# Mutating a minibinder against the growth inhibitor PemK

The target is the growth inhibitor PemK from Alphaproteobacteria.

Target sequence: MASLKPETGLVVRYRYRYLWRRQHDAGEETGRKARPACVVIPVGSGEEVVLLPLTTQQPGADRGAVQVPETERRRLKLRGDSPTWIIVDEANVDRLPQSYHLEPLSYSPPVFAYGTLSPAVIKVVLAALARIVRERRLKTVRRAR

Starting binder sequence: DVERLAREALVAFEAVIYYWKKSGGKDTPDLNRASATFESLLEELGDVLAREALERGEPEADQ

Predicted complex (target, then binder):
Amino acid sequence: MASLKPETGLVVRYRYRYLWRRQHDAGEETGRKARPACVVIPVGSGEEVVLLPLTTQQPGADRGAVQVPETERRRLKLRGDSPTWIIVDEANVDRLPQSYHLEPLSYSPPVFAYGTLSPAVIKVVLAALARIVRERRLKTVRRAR
Amino acid sequence: DVERLAREALVAFEAVIYYWKKSGGKDTPDLNRASATFESLLEELGDVLAREALERGEPEADQ
Repeated sequence: MASLKPETGLVVRYRYRYLWRRQHDAGEETGRKARPACVVIPVGSGEEVVLLPLTTQQPGADRGAVQVPETERRRLKLRGDSPTWIIVDEANVDRLPQSYHLEPLSYSPPVFAYGTLSPAVIKVVLAALARIVRERRLKTVRRAR
Repeated sequence: DVERLAREALVAFEAVIYYWKKSGGKDTPDLNRASATFESLLEELGDVLAREALERGEPEADQ
């Protein structure tokens, strides 16, 4: 695997497994479709990370989500014609860069990340995640190797 | 330092999951403490990341 150093706010292409079933298709519920996902808690030894998904499907009002500012969406070259949200009421736990669920953006040269969210956006995301945990509304799954 | 805070935040995160499961979904002092610790660590992590980016004159994320 090409060298990728996980850091808070890093957005990677990842076969994220959605946990709130009724808002996603079957490929997303099984984690077979790669999509942008944001690393929010990278851990040094063992390189475990907590990943939150990005979506262009506007979340329902009862979901925990943070909209990615338009300037950030453009800077990271995320999907250019639709608003993007970071979902904060579910997470996948995995190990990067060795996860089989990590997909490159390109192979020549090998690129694995869209970039890293700005500190202002990261702070909003972390605050929202902490609130979801406090409200006991977070679903998690640890991904198999 | 960002790596230390992230490591501590993951430990707190795992403690929340552990105590939530142990209590069968009920609030307990241990769960409340773990949640509060997690929230405090995430706030500090966000603050440190913002401070470090300001000191560099650029967001680390521009790559």

All structures and outcomes here come from computed predictions, and none has been measured.

## The central side chains and their neighbors

The starting design serves as the reference until a mutant improves on it. The first mutant carries F13Y and E60K. In helix 1, the binder's Phe13 rests against target Val50, Leu138 and Thr140, while its loop residue Glu60 has no lasting partner. If these mutations go ahead, the reference is predicted to remain by far the better binder. Tyr13 still packs in the patch and hydrogen bonds to target Thr140, so the contacts alone do not explain the loss. Burying a hydroxyl may cost more than that bond repays.

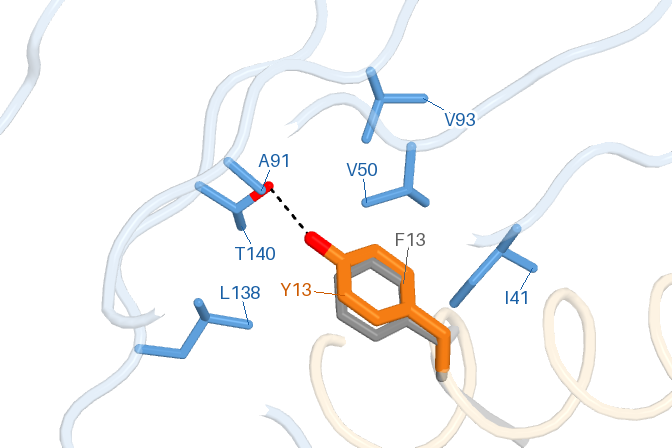
F13Y near target Ile41, Val50, Val93, Leu138 and Thr140, with the old side chain gray, the new one orange and target residues blue. These views use one predicted model apiece and draw its polar contacts as dashes; only those that persist from model to model count as bonds in the text.

S35V, F38Y and A50M all fall in helix 2. Ser35 hydrogen bonds to target Arg136, Phe38 sits among target Ile41, Leu129, Ala130 and Val133, and Ala50 grazes target Pro119. Applied to this binder, the set is predicted to be highly detrimental to binding. The mutant cannot be placed reliably on the target. A hydroxyl in the nonpolar surroundings of position 38 is one plausible cause, and losing the serine's bond is another.

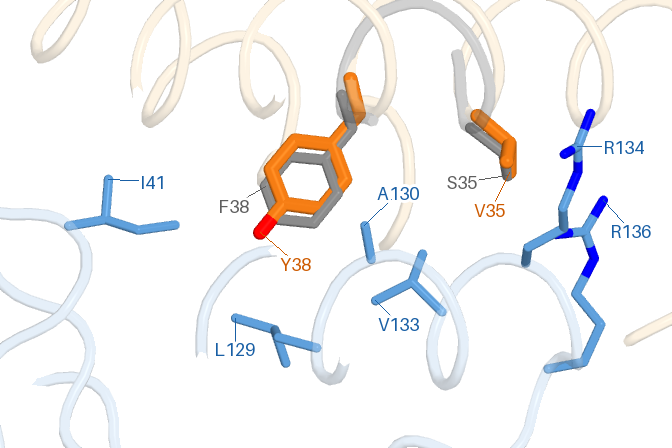
F38Y and S35V overlaid on the reference pose, near target Ile41, Leu129, Val133 and Arg136.

A6R and L42H replace Ala6, which touches target Pro42, and the binder's Leu42, which meets target Leu126, Leu129 and Ala130. In silico, the pair should lower affinity sharply. No dependable complex emerges. Arginine may crowd the alanine's site, and polar histidine probably suits an aliphatic surface poorly.

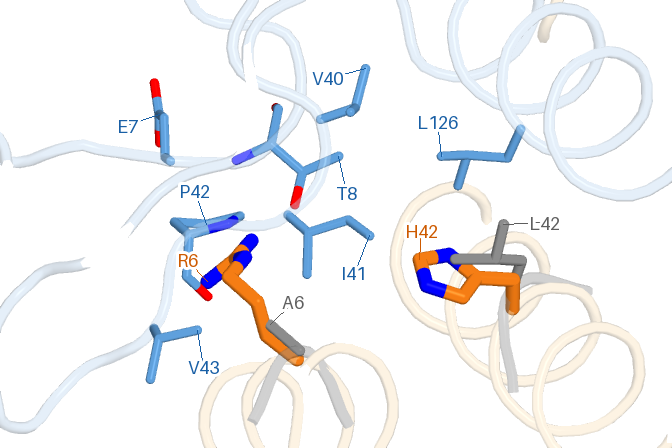
L42H and A6R overlaid on the reference pose, near target Ile41, Pro42 and Leu126.

The next mutant combines D47G, A53V and E60F. Asp47 forms a salt bridge with target Lys123, Ala53 leans on target Pro119, and Glu60 is unengaged. In the prediction, these mutations seem to diminish affinity greatly. Val53 keeps the proline contact, but neither Gly47 nor Phe60 holds on to the target. Glycine may do double harm, removing a charge pair and loosening helix 2.

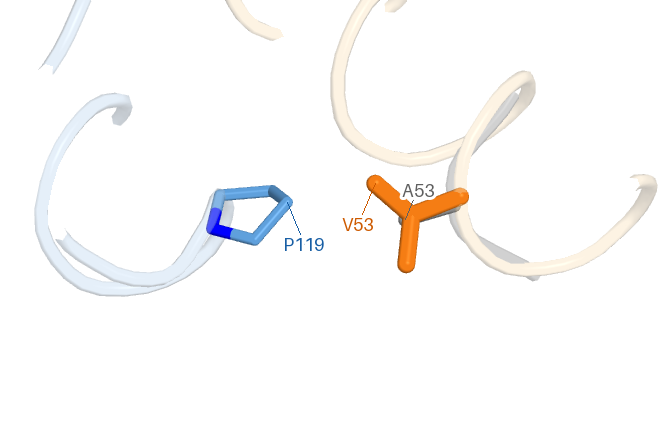
A53V beside target Pro119.

W20E, G46F and A61Y alter Trp20, which lies against target Arg136, and Gly46 and Ala61, which skim target Leu126 and Ser118 respectively. With them, the modelled binder may well bind far less avidly. Glu20 stays against the arginine, Tyr61 finds no partner, and Phe46 reaches target Pro119 and Lys123. Nearby, the binder's Leu42 and Leu45 lose packing and Asp47 loses its salt bridge, suggesting that the ring at 46 props the helix away.

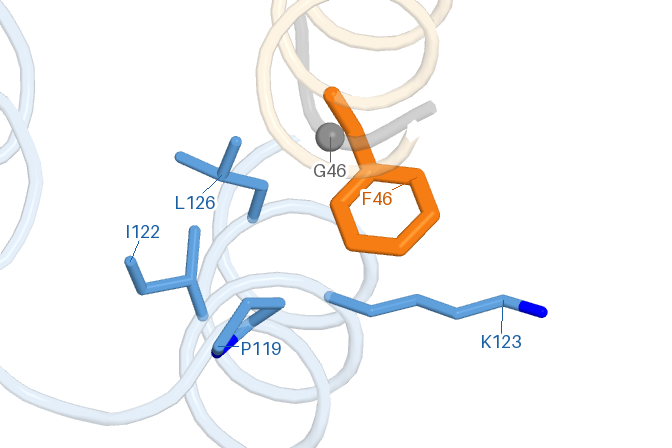
G46F with target Pro119, Ile122, Lys123 and Leu126.

## The target's strands and the adjoining helix

E3Y and L10F change helix 1, where Glu3 has no regular contact and Leu10 meets target Ile41, Val43 and Glu48. If both go ahead, the reference is predicted to be outperformed, so this mutant becomes the new reference. Tyr3 covers target Val43, and Phe10 spreads over target Ile41, Gly44, Glu48, Val50 and Val93. The binder's Phe13 now touches that last valine too. The larger ring at 10 probably fills the hydrophobic face of the strands better, though the two mutations share the credit.

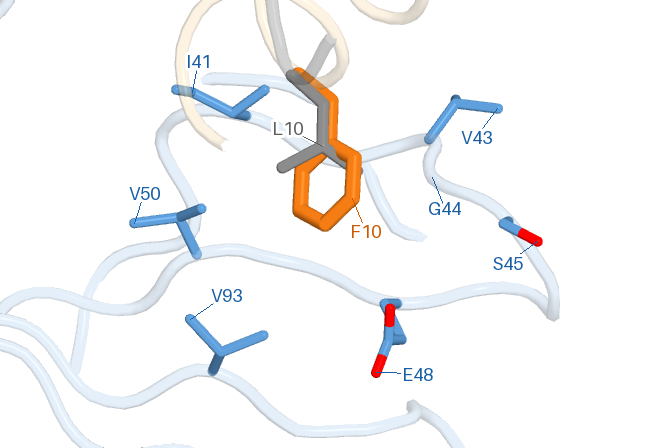
L10F among target Ile41, Val43, Glu48, Val50 and Val93.

N32D, F38V and L45I return to helix 2. Asn32 hydrogen bonds to target Arg136, Phe38 contacts target Ile41, Leu129 and Val133, and Leu45 touches target Leu126. Applied to the reference, they are predicted to be very damaging to binding. The mutant's placement is uncertain. Valine is probably too short to span the target's strand and helix as phenylalanine does, and both valine and isoleucine branch at the beta carbon, which helices tend to disfavor.

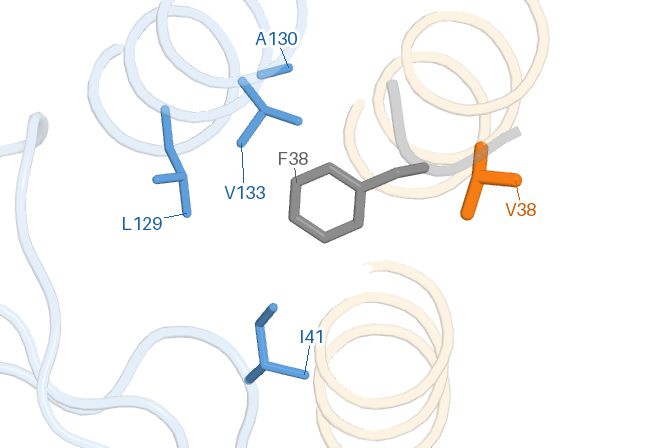
F38V overlaid on the reference pose, near target Ile41, Leu129, Ala130 and Val133.

Y3E, D30P and L49Q affect Tyr3 on target Val43, the unengaged Asp30, and Leu49 on target Thr8. In silico, they should lower affinity. Glu3 only brushes target Lys5, while Gln49 stays on target Thr8 and adds a hydrogen bond to its backbone. That bond may be outweighed by lost nonpolar surface or by the constraint proline places on helix 2.

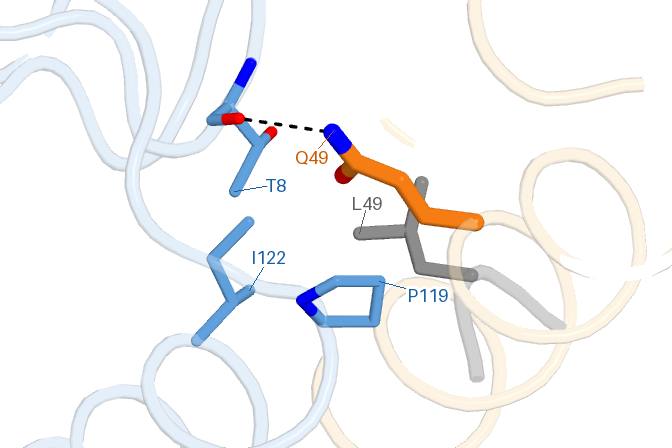
L49Q with target Thr8, Pro119 and Ile122.

A6S, D27N and E39I replace Ala6, against target Pro42, and two acids: Asp27 pairs with target Arg136, and Glu39 pairs with target Arg134 while touching target Ala130. As modelled, the combination seems to leave affinity about intact, and the reference is kept. Ser6 retains its contact, Asn27 hydrogen bonds to the same arginine, and Ile39 lies across target Ala130, Val133 and Arg134. These contacts may offset the two lost salt bridges and some lost packing by the binder's Phe13 and Val16.

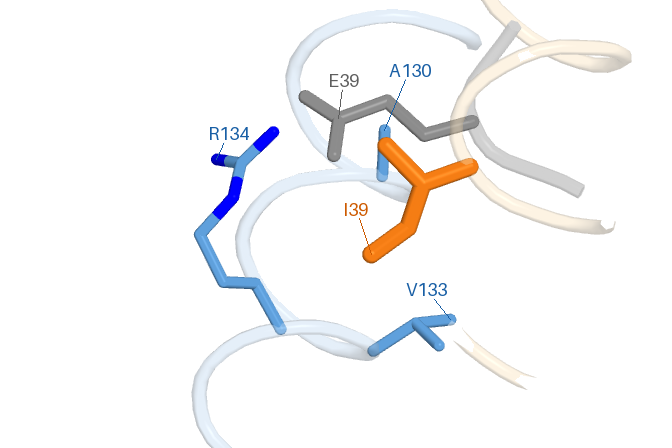
E39I beside target Ala130, Val133 and Arg134.

F38Y now appears with L45E and Q63A. Phe38 spans target Ile41, Leu129 and Val133, Leu45 meets target Leu126, and Gln63 just reaches target Thr71. With these mutations, the binder is expected to bind much less avidly, and no trustworthy arrangement is found. Both mutants containing Tyr38 fare badly, which casts suspicion on the hydroxyl, although putting the charge of Glu45 against a leucine could also be costly.

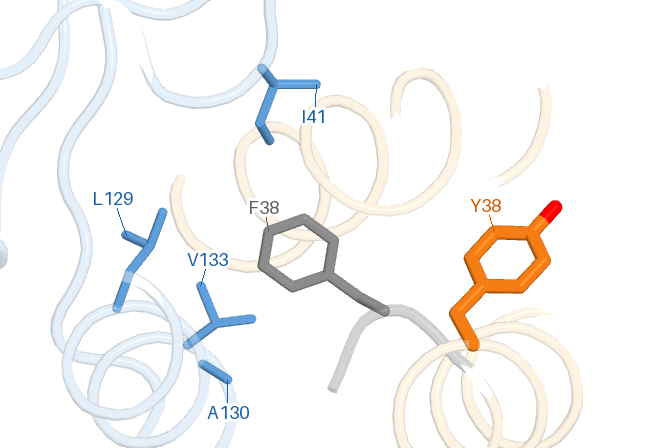
F38Y overlaid on the reference pose, near target Ile41, Leu129, Ala130 and Val133.

F10L, F13L and E39I remove the two helix 1 rings, which share target Ile41, Val50 and Val93, along with the salt bridge from Glu39 to target Arg134. If they go ahead, the reference is predicted to stay the better binder. Leu10 keeps only target Glu48 and picks up target Val43, Leu13 scarcely reaches its patch, and the binder's Val16, Phe38 and Leu42 also lose packing. Ile39 sits as it does in the earlier neutral mutant, so the smaller side chains at 10 and 13 are the likelier cause.

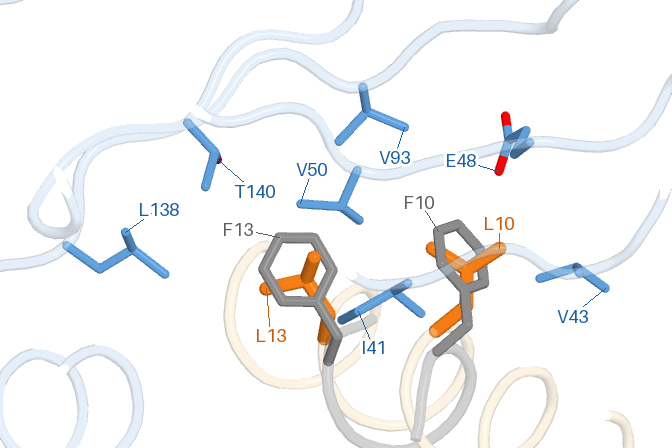
F10L and F13L with target Ile41, Val43, Glu48, Val50, Val93 and Leu138.

Y3D and A6S lie near the start of helix 1, where Tyr3 touches target Val43 and Ala6 touches target Pro42. Applied together, they are predicted to be roughly neutral for binding, and neither is carried forward. Ser6 stays on the proline, while Asp3 makes no persistent contact. The tyrosine thus looks dispensable, which suggests that Phe10 supplies most of the earlier gain.

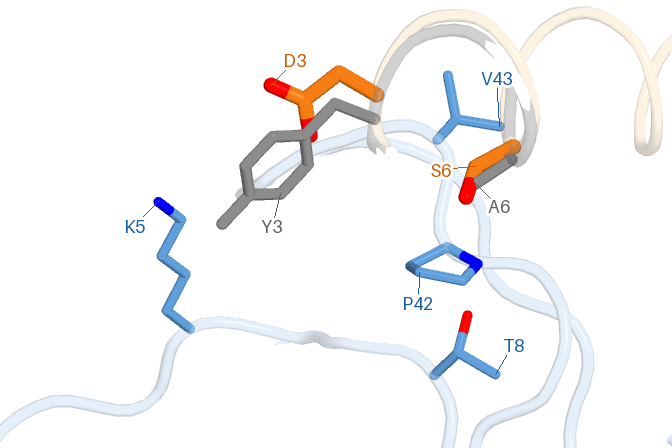
A6S and Y3D near target Lys5, Thr8, Pro42 and Val43.

F13L is next combined with E43K and L49Q. Phe13 nestles among target Ile41, Val50, Val93, Leu138 and Thr140, the binder's Glu43 has no fixed partner, and Leu49 rests on target Thr8. In silico, the set should lower affinity severely. The complex is too uncertain to read contacts from. A smaller side chain at 13 may leave a gap, but F13L and L49Q each occur in another losing mutant, and neither is tested alone.

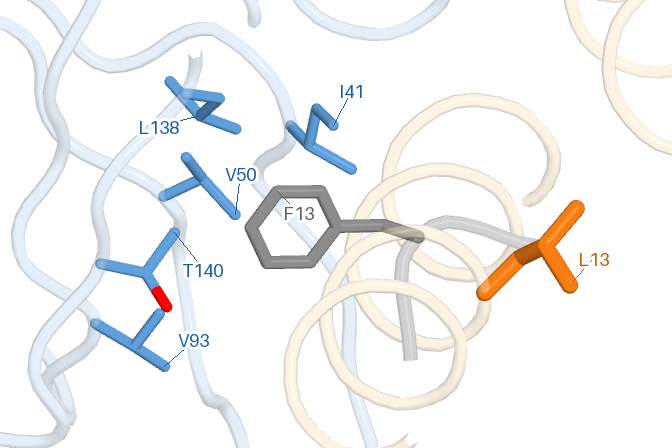
F13L overlaid on the reference pose, near target Ile41, Val50, Val93, Leu138 and Thr140.

## The target loops around Arg136 and Val43

W20K, S35T and A50I change Trp20 and Ser35, which respectively cover and hydrogen bond to target Arg136, and Ala50, at the edge of target Pro119. With them, the modelled binder may well bind more avidly, and all three enter the reference. Lys20 hydrogen bonds to the target backbone at Arg136 and Leu138. Thr35 preserves the serine's bond and adds packing against target Val133, Arg134 and Arg136. Ile50 reaches target Pro119 and Lys123 as the binder's Ala53 leaves the proline. Any of these could help; threonine shows how one added methyl group can extend packing while the hydroxyl keeps its job.

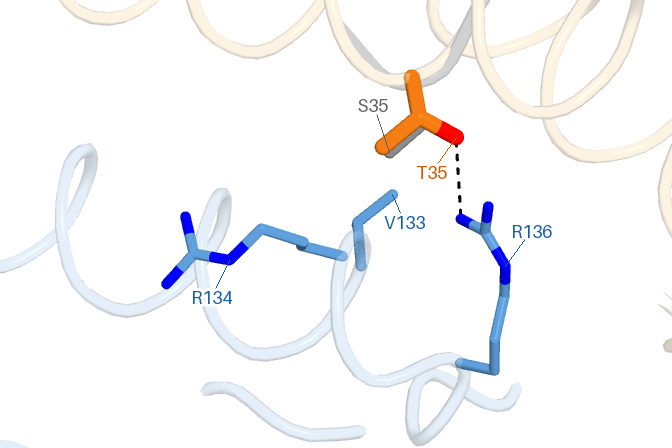
S35T beside target Val133, Arg134 and Arg136.

R7W, T35R and L49E replace Arg7 on target Val43, the new Thr35 against target Val133, Arg134 and Arg136, and Leu49 on target Thr8. If they go ahead, the reference is predicted to be much the better binder. The mutant has no convincing bound position. Arg35 would bring a long, positive side chain up to two target arginines, so crowding and repulsion are plausible, though the other mutations may contribute.

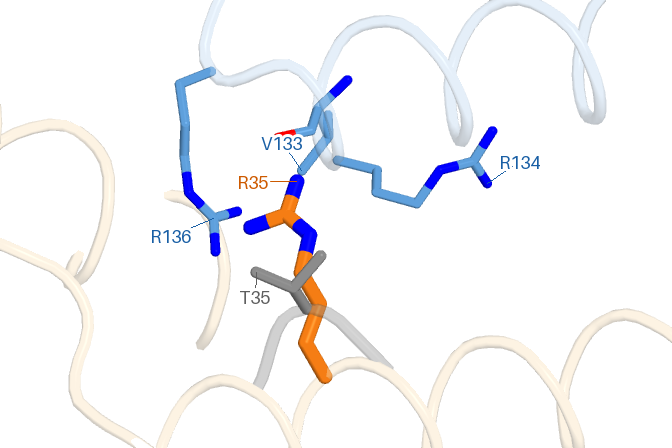
T35R overlaid on the reference pose, near target Val133, Arg134 and Arg136.

A9F, F10M and L31D come next. Ala9 grazes target Ile41, Phe10 covers target Ile41, Val43, Glu48, Val50 and Val93, and Leu31 lies along target Arg136. Applied to this binder, they are predicted to be strongly detrimental to binding. Phe9 gains target Val40 and Ile41, but Met10 holds only target Ile41 and Val50. Asp31 forms a salt bridge with target Arg136, while Thr35 loses its hydrogen bond there. A ring at 9 may be no substitute for one at 10, and the new charge pair may disturb an existing network.

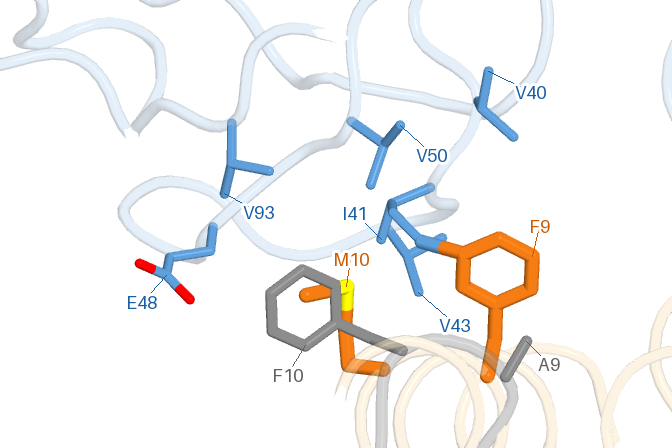
F10M and A9F with target Val40, Ile41, Val43, Val50 and Val93.

R7N and D27Y change Arg7, which leans on target Val43, and Asp27, the salt bridge partner of target Arg136. In silico, the pair should lower affinity. Asn7 makes only glancing contact with target Pro42 and Val43. Tyr27 and Lys20 now lie against target Arg136, but Thr35 loses its hold on it. Shorter reach at 7 and weaker polar pairing around the arginine are both possible causes.

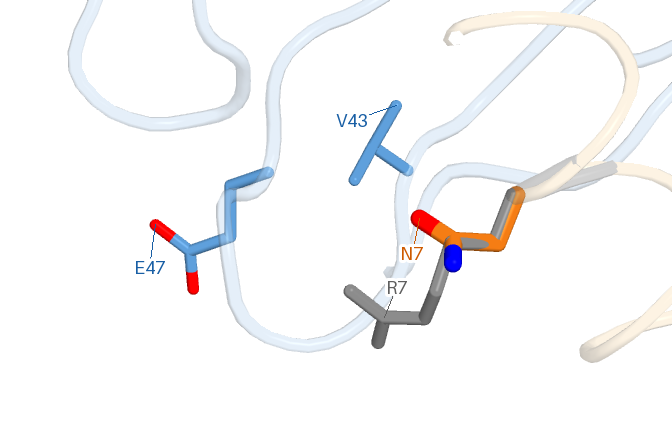
R7N near target Val43 and Glu47.

## The binder's tail and the central patch

V48A, E60V and D62N alter one helix 2 residue and two in the tail, none of which has a stable target contact. In the prediction, they seem to enhance affinity, and the mutant becomes the reference. Ala48 remains unengaged, but the backbone of Val60 hydrogen bonds to target Ser118 and to the backbone of target Ala120. Asn62 hydrogen bonds to target Glu72 and rests on target Arg75. Removing two negative charges may let the tail settle near that glutamate. Since Val60 bonds through its backbone, its side chain's role is probably indirect.

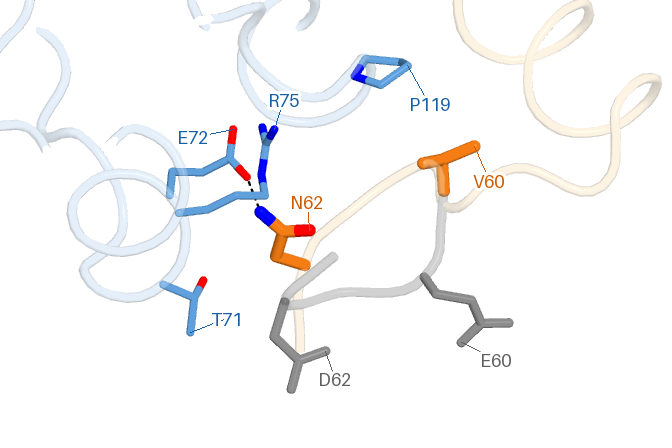
D62N and E60V with target Thr71, Glu72, Arg75 and Pro119.

F10I, L42E and N62L replace Phe10 on the target's strands, Leu42 among target Ile41, Leu126, Leu129 and Ala130, and Asn62 at target Glu72 and Arg75. With these mutations, the binder is expected to bind far less avidly, and its position cannot be assigned with confidence. Burying a charge at 42 is a likely penalty, perhaps compounded by losing the ring at 10 and the side-chain hydrogen bond at 62.

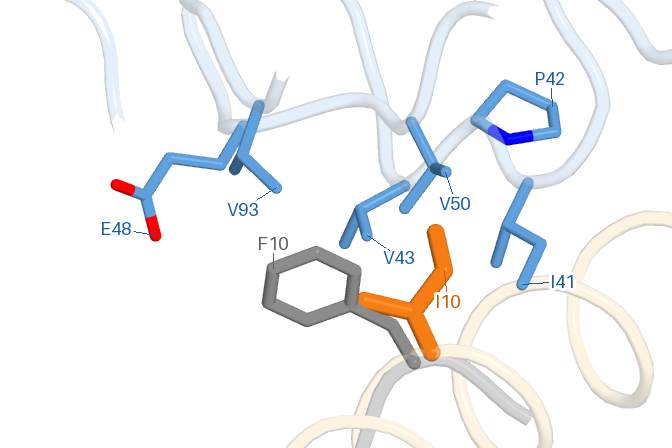
F10I overlaid on the reference pose, near target Ile41, Val43, Glu48, Val50 and Val93.

## The interface as a whole

The best design carries E3Y, L10F, W20K, S35T, V48A, A50I, E60V and D62N. It is predicted to bind far better than the start, with a confidently modelled interface.

Final binder sequence: DVYRLAREAFVAFEAVIYYKKKSGGKDTPDLNRATATFESLLEELGDALIREALERGEPVANQ

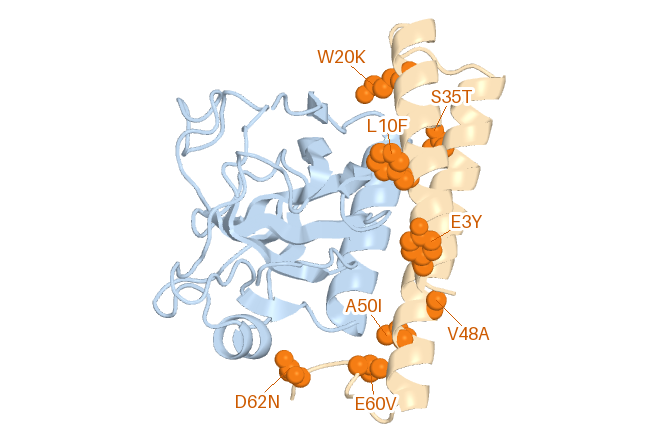
The whole final complex, with the target pale blue, the binder pale orange and side chains that differ from the start as orange spheres.

The predictions favor a hydrophobic center, with phenylalanines at binder positions 10 and 13 over target Ile41, Val50 and Val93, and the binder's Phe38, Leu42 and Leu45 along the target helix from Leu126 to Val133. Around target Arg136 they favor a mixed network from the binder: Lys20 for the backbone, Asp27 for the charge, Asn32 and Thr35 for hydrogen bonds, and Leu31 for packing. Toward the binder's far end, they favor nonpolar residues at 49 and 50 and a less acidic tail that can hydrogen bond to target Ser118, Ala120 and Glu72. Binder positions 3 and 39 look more permissive, and 6 accepts a small serine.

Because the mutations come in groups, the warnings are inferences too. The predictions disfavor shrinking the three central rings, adding a hydroxyl at 13 or 38, placing polar or charged groups at 42 or 45, adding bulk at 46, and putting arginine at 35 or glycine at 47. New polar contacts appear most useful when the hydrophobic center is left intact.